Client: The target is a transcription factor zinc-finger domain-containing protein from Actinomycetes, possibly just one domain of it. The site spans a largely hydrophobic helical surface and the neighbouring strands and loops, and the binder is a nanobody.

Target sequence: MECPRCHQAALEKVQVTRFAIKIVKCPECDAIWPLDGVVGPLNFVQFQLFLDLLGESEMESPYEELGPL

Starting nanobody: EVQLQASGGGLVQPGGSLRLSCAASGITSDKYAISWYRQAPGKQREVVATIFSNGPPFYQDSVEGRFTISRDMAKNTVYLQMNSLKPEDTAVYFCNANVLLGRVYDYWGQGTQVTVSS

How do the two fit together?

Consultant: Every structure and binding effect we discuss is predicted by computer, not measured. Numbering runs sequentially along each chain, without an antibody scheme.

In the binder's CDR2, F58 nestles among target I23, I32, W33, P34, V45 and F50, with binder T50, F52 and P56 covering adjoining surface. Binder A33 in CDR1 and N98 and V104 in CDR3 gather around target L53. From the framework, V47 meets target F19 and Q60 meets target A20, while D61 hydrogen-bonds to target Q15 and the A20 backbone and forms a salt bridge with target K22.

Each candidate is compared with the parent, meaning the best design so far.

Client: What does L100K do in CDR3?

Consultant: It is predicted to boost binding. The leucine only grazes target L49 and L53, whereas lysine forms a salt bridge with target D52. Trading a marginal hydrophobic contact for a charge pair probably explains the gain. L100K is carried forward.

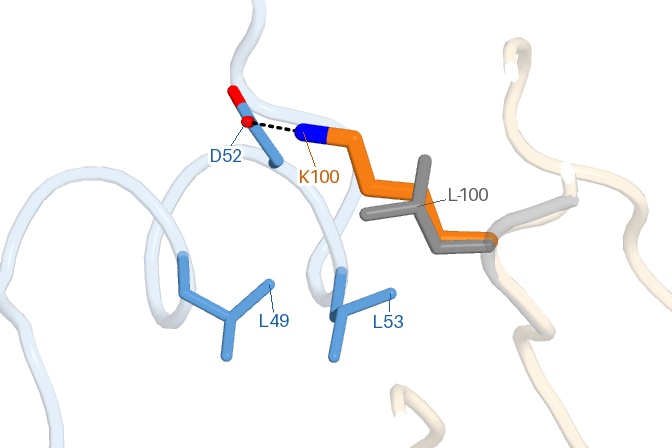
L100K with target L49, D52 and L53, showing the old side chain in gray, the new one in orange and target residues in blue. Throughout, dashed lines are the polar contacts of just the one model drawn; some don't hold up in repeat predictions, and the text doesn't count them.

Client: And G55N, in CDR2?

Consultant: This mutation is predicted to diminish binding. Binder G55 lightly brushes target F44 and V45, but asparagine finds no lasting partner. Binder P56 also loses its packing against target N43 and F44, as does binder E64 against target D36. Glycine may allow a loop shape that a side chain disturbs.

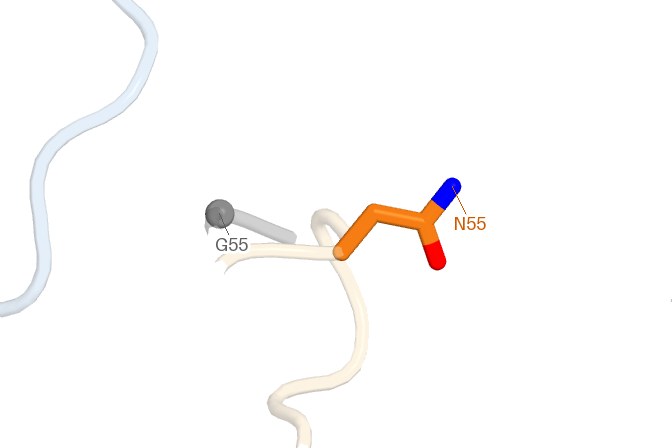
G55N, with the parent laid onto the new pose and no target residue near enough to draw.

Client: What about G55D at the same position?

Consultant: G55D is predicted to diminish binding greatly. Aspartate only skims target N43, and binder P56 again comes away from target N43 and F44. That shared loss supports a role for glycine in shaping the loop, and an unpaired charge may add to the cost. The parent keeps G55.

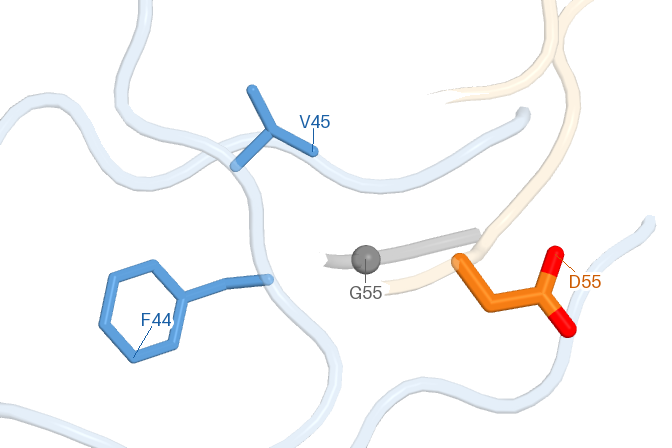
G55D beside target F44 and V45.

Client: How does Y59V fare, further along CDR2?

Consultant: Predicted binding is essentially unchanged, so the parent stays. Tyrosine makes only glancing contact with target A20, I21 and K22, and valine does so with I21 alone. The ring seems to contribute little to the interface.

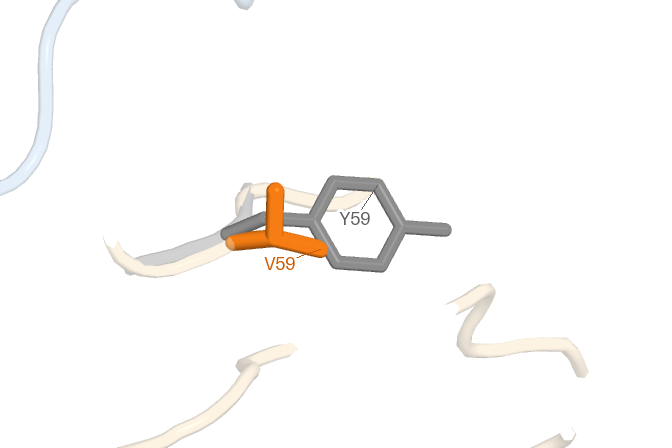
Y59V, with no target residue close enough to show.

Client: Back in CDR3, what happens with N98D?

Consultant: It is predicted to diminish binding sharply. Binder N98 rests against target L53 and hydrogen-bonds to its backbone. With aspartate, the complex has no reliable modelled arrangement, so new contacts cannot be read. One plausible cause is that aspartate lacks asparagine's side-chain hydrogen-bond donor and would bring negative charge toward backbone carbonyls.

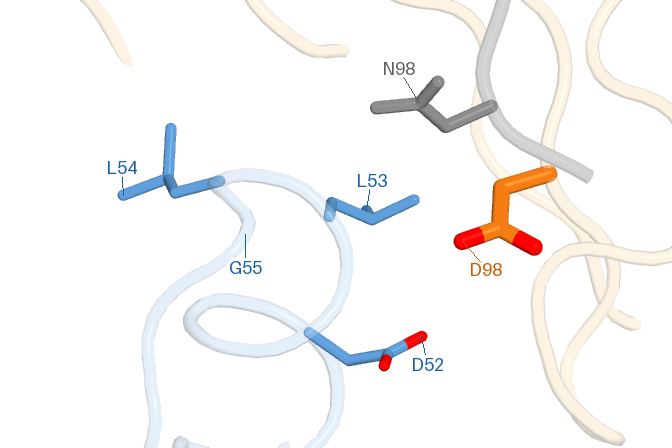
N98D with target D52, L53, L54 and G55.

Client: And N98I?

Consultant: This candidate is also predicted to diminish binding greatly. Isoleucine still lies against target L53, but its side chain cannot make the hydrogen bond, and binder V104 loses its own contact with L53. A residue that branches close to the backbone may fit poorly here. The parent keeps N98.

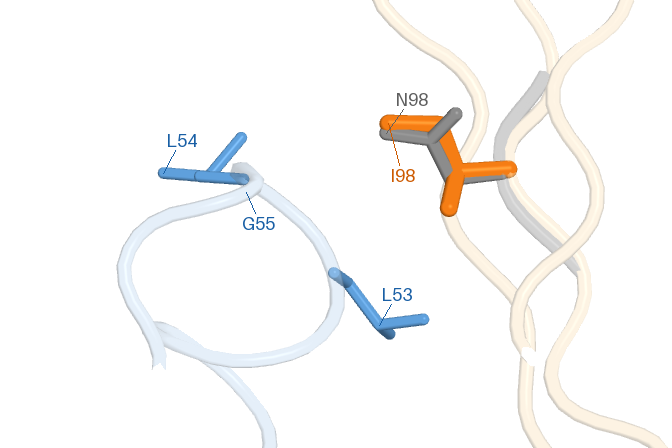
N98I next to target L53, L54 and G55.

Client: What does Y59G do?

Consultant: It is predicted to diminish binding and is not kept. Glycine, like valine, scarcely reaches target I21, so direct contact does not explain the difference. Binder E64 parts from target D36, losing both packing and a like-charge encounter, which is ambiguous. Perhaps glycine makes the segment beside binder F58 too flexible.

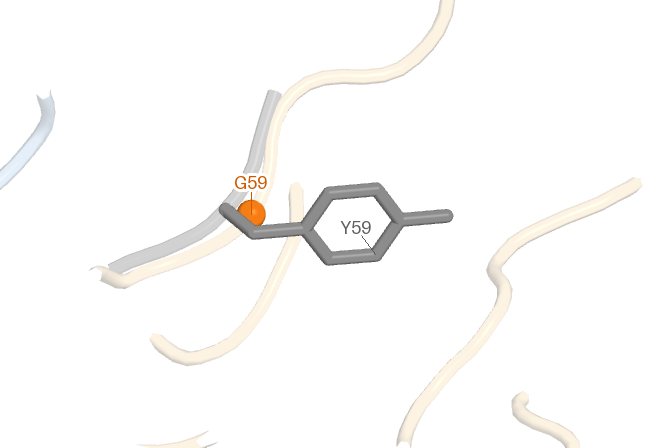
Y59G, with no target residue within drawing distance.

Client: How about P56W in CDR2?

Consultant: P56W is predicted to diminish binding severely. Proline fits against target P34, N43 and F44, while the tryptophan candidate cannot be placed on the target with confidence. Its large ring system may be too bulky for these target loops.

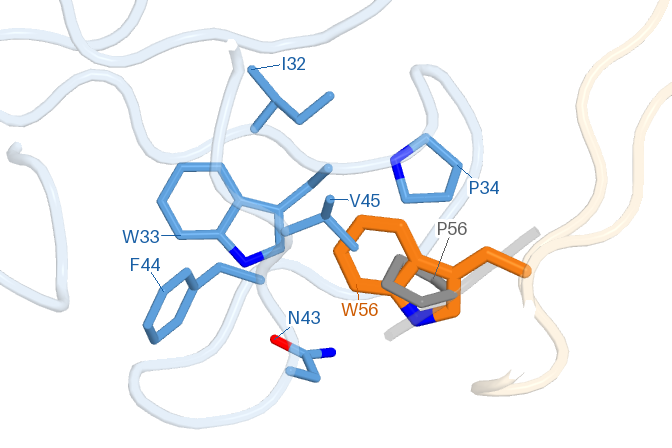
P56W among target I32, W33, P34, N43, F44 and V45.

Client: And P56V?

Consultant: That one is predicted to boost binding. Valine retains target P34 and N43 and exchanges contact with F44 for V45. Nearby, binder N54 gains a hydrogen bond to the backbone of target F44. A compact hydrophobic residue without proline's backbone constraint may let the loop settle better. The parent is now P56V/L100K.

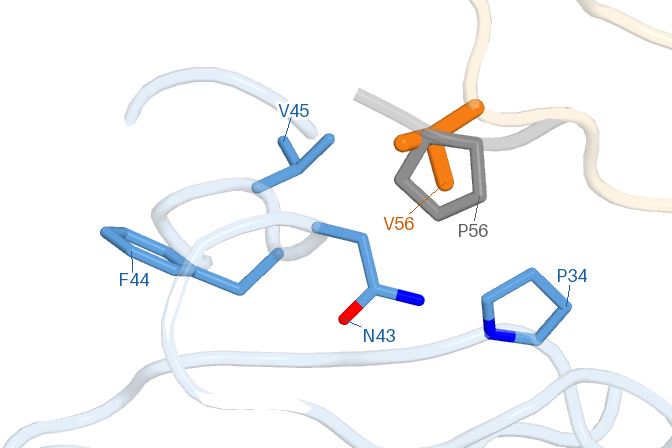
P56V with target P34, N43, F44 and V45.

Client: What is the effect of F52D, also in CDR2?

Consultant: The mutation is predicted to diminish binding greatly. Binder F52 covers target V45, F50 and L53, and with aspartate no trustworthy binding geometry emerges. The likely problem is replacing a hydrophobic ring with a charge that is costly to bury against nonpolar side chains.

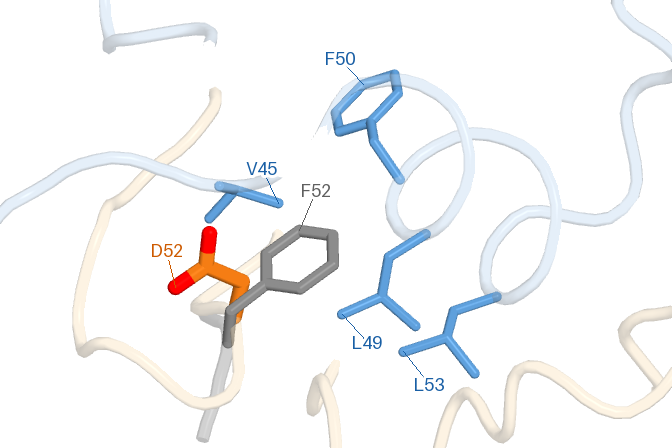
F52D laid onto the parent's pose, with target V45, L49, F50 and L53.

Client: What about N98R?

Consultant: Arginine here is predicted to boost binding. Where asparagine engages only target L53, arginine hydrogen-bonds to the backbones of L53 and L54 and lies along target L53, L54 and G55. Binder Y37, in the framework, also gains a hydrogen bond to the target L54 backbone. A long, positive donor plausibly suits the carbonyls exposed where a helix ends. The parent becomes P56V/N98R/L100K.

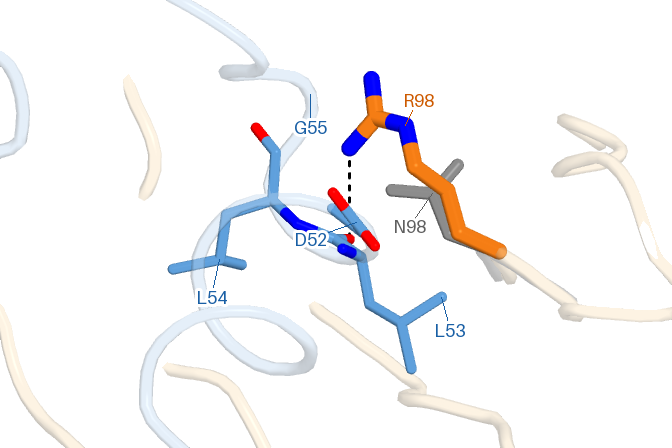
N98R alongside target D52, L53, L54 and G55.

Client: How does K100R compare?

Consultant: It leaves predicted binding about the same. Arginine forms a salt bridge with target D52 just as lysine does, suggesting that the positive charge matters more than the group carrying it. The parent retains K100.

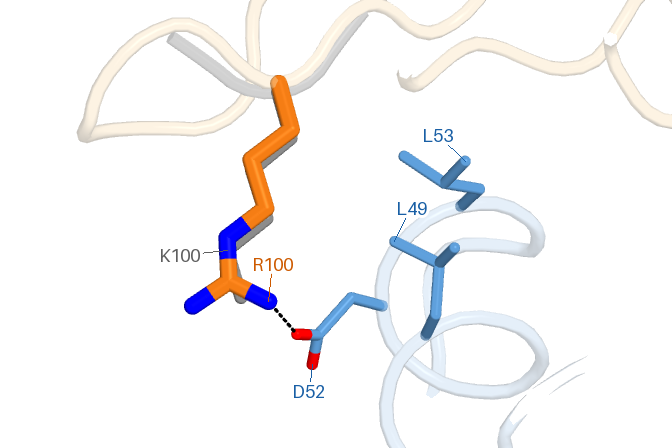
K100R near target L49, D52 and L53.

Client: And R98Y?

Consultant: Binding is predicted to hold roughly level, so R98 stays. Tyrosine still covers target L53, L54 and G55, although arginine's hydrogen bonds disappear and binder V104 loses contact with target L53. Those hydrogen bonds therefore seem dispensable when the packing is broad enough. Isoleucine, which reaches only L53, offers neither advantage.

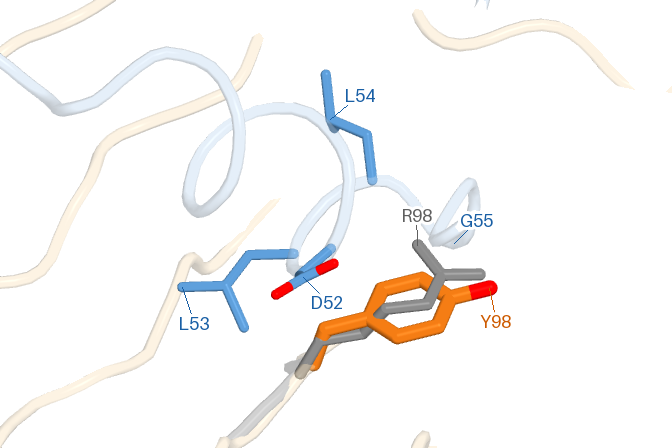
R98Y with target D52, L53, L54 and G55.

Client: What does F52I do?

Consultant: No real change in binding is predicted. Isoleucine keeps target V45 and L53 but gives up F50. Binder Y37 and R98 lose their hydrogen bonds to target L54 and L53, respectively, and binder V56 leaves target N43, while binder D61 gains packing against target K22. The contacts do not explain why those losses cost so little, but comparison with aspartate suggests that hydrophobicity matters more than the ring. The parent keeps F52.

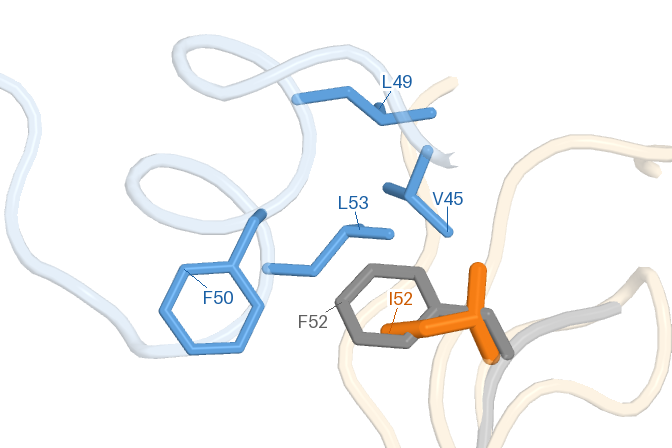
F52I facing target V45, L49, F50 and L53.

Client: What about V56W?

Consultant: It is predicted to diminish binding sharply. Tryptophan keeps valine's partners and adds target W33 and F44, and binder V104 picks up target D52. However, binder F58 loses target W33 and V45, and binder N54 loses its hydrogen bond to target F44. Tryptophan appears to gain surface at its neighbours' expense, consistent with P56W.

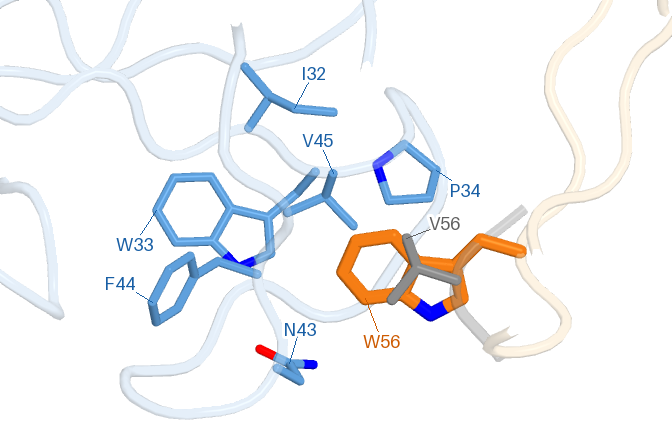
V56W among target I32, W33, P34, N43, F44 and V45.

Client: How does F58E fare in CDR2?

Consultant: F58E is predicted to diminish binding severely. The phenylalanine draws together target I23, I32, W33, P34, V45 and F50, spanning strands, loops and helix. The glutamate candidate has no dependable placement, probably because a charged group cannot replace a ring in such a hydrophobic pocket.

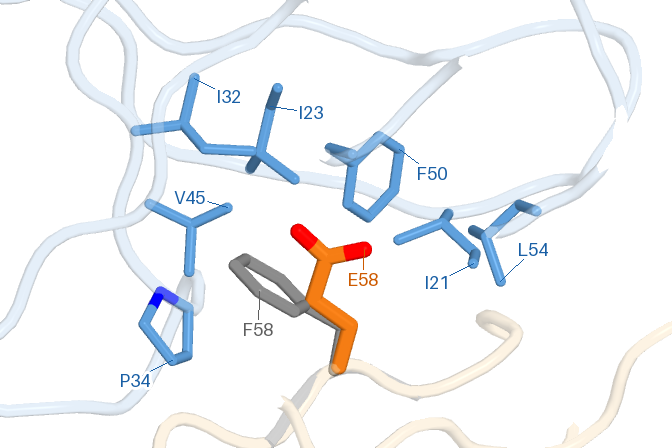
F58E laid onto the parent's pose, with target I21, I23, I32, P34, V45, F50 and L54.

Client: And N54I, in the same loop?

Consultant: Predicted binding stays much as it is. The hydrogen bond to the target F44 backbone gives way to packing against target N43, and the two may roughly offset each other. The parent is unchanged.

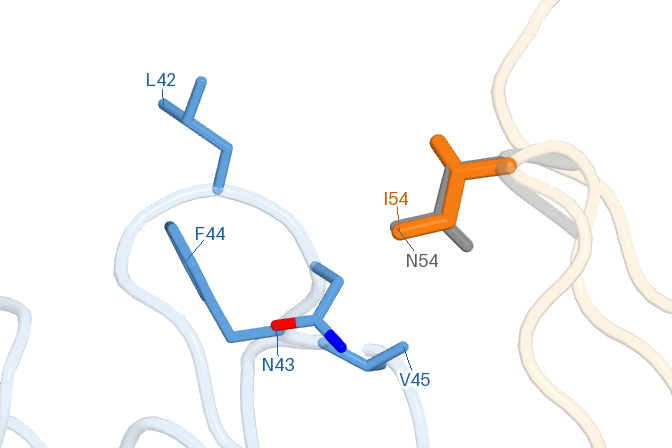
N54I beside target L42, N43, F44 and V45.

Client: What happens with T50G?

Consultant: It is predicted to diminish binding greatly. Binder T50, in CDR2, sits against target L54, which glycine hardly reaches. Binder R98 also loses its packing on L54, and a hydrogen bond gained between binder D61 and the target K22 backbone does not compensate. Removing the side chain probably leaves a gap beside that leucine, and T50 is retained.

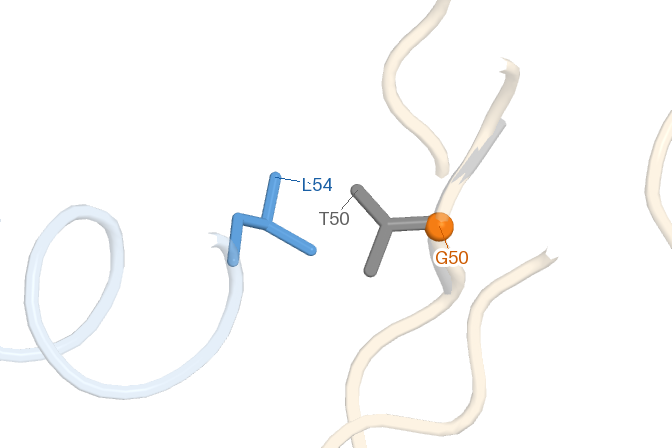
T50G next to target L54.

Client: Which design is best overall?

Consultant: P56V/N98R/L100K. Together these mutations are predicted to boost binding greatly over the starting nanobody, and the interface is modelled with confidence.

Final nanobody: EVQLQASGGGLVQPGGSLRLSCAASGITSDKYAISWYRQAPGKQREVVATIFSNGVPFYQDSVEGRFTISRDMAKNTVYLQMNSLKPEDTAVYFCNARVKLGRVYDYWGQGTQVTVSS

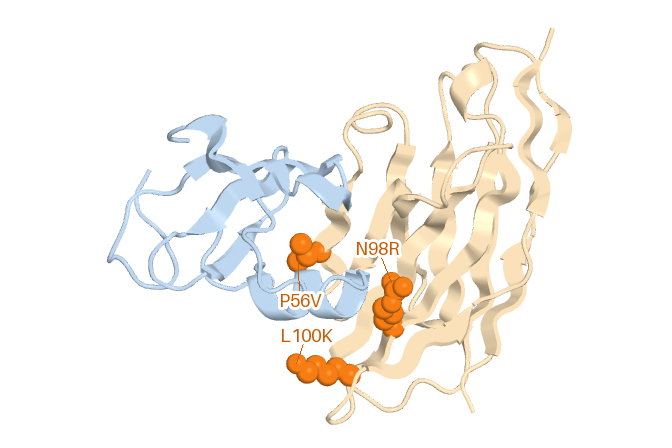
The whole final complex, with the target pale blue, the binder pale orange and the P56V/N98R/L100K side chains as orange spheres.

Client: So what does this target want from a binder?

Consultant: The predictions favor a hydrophobic centre supplied by CDR2. That means binder F58 in the pocket around target I32 and F50, phenylalanine or isoleucine at binder position 52, and binder T50 against target L54. At binder position 56 they prefer compact valine, with glycine beside it at 55. Binder position 54 accepts asparagine or isoleucine, and 59 accepts tyrosine or valine.

In CDR3, they favor arginine or tyrosine at 98, large enough to stretch across target L53, L54 and G55, and lysine or arginine at 100 to pair with target D52. Framework contacts from binder V47, Q60 and D61 persist, though no candidate tests their importance.

The predictions argue against negative charge at binder positions 52, 58 and 98, isoleucine at 98, tryptophan at 56, asparagine or aspartate at 55, and glycine at 50 or 59.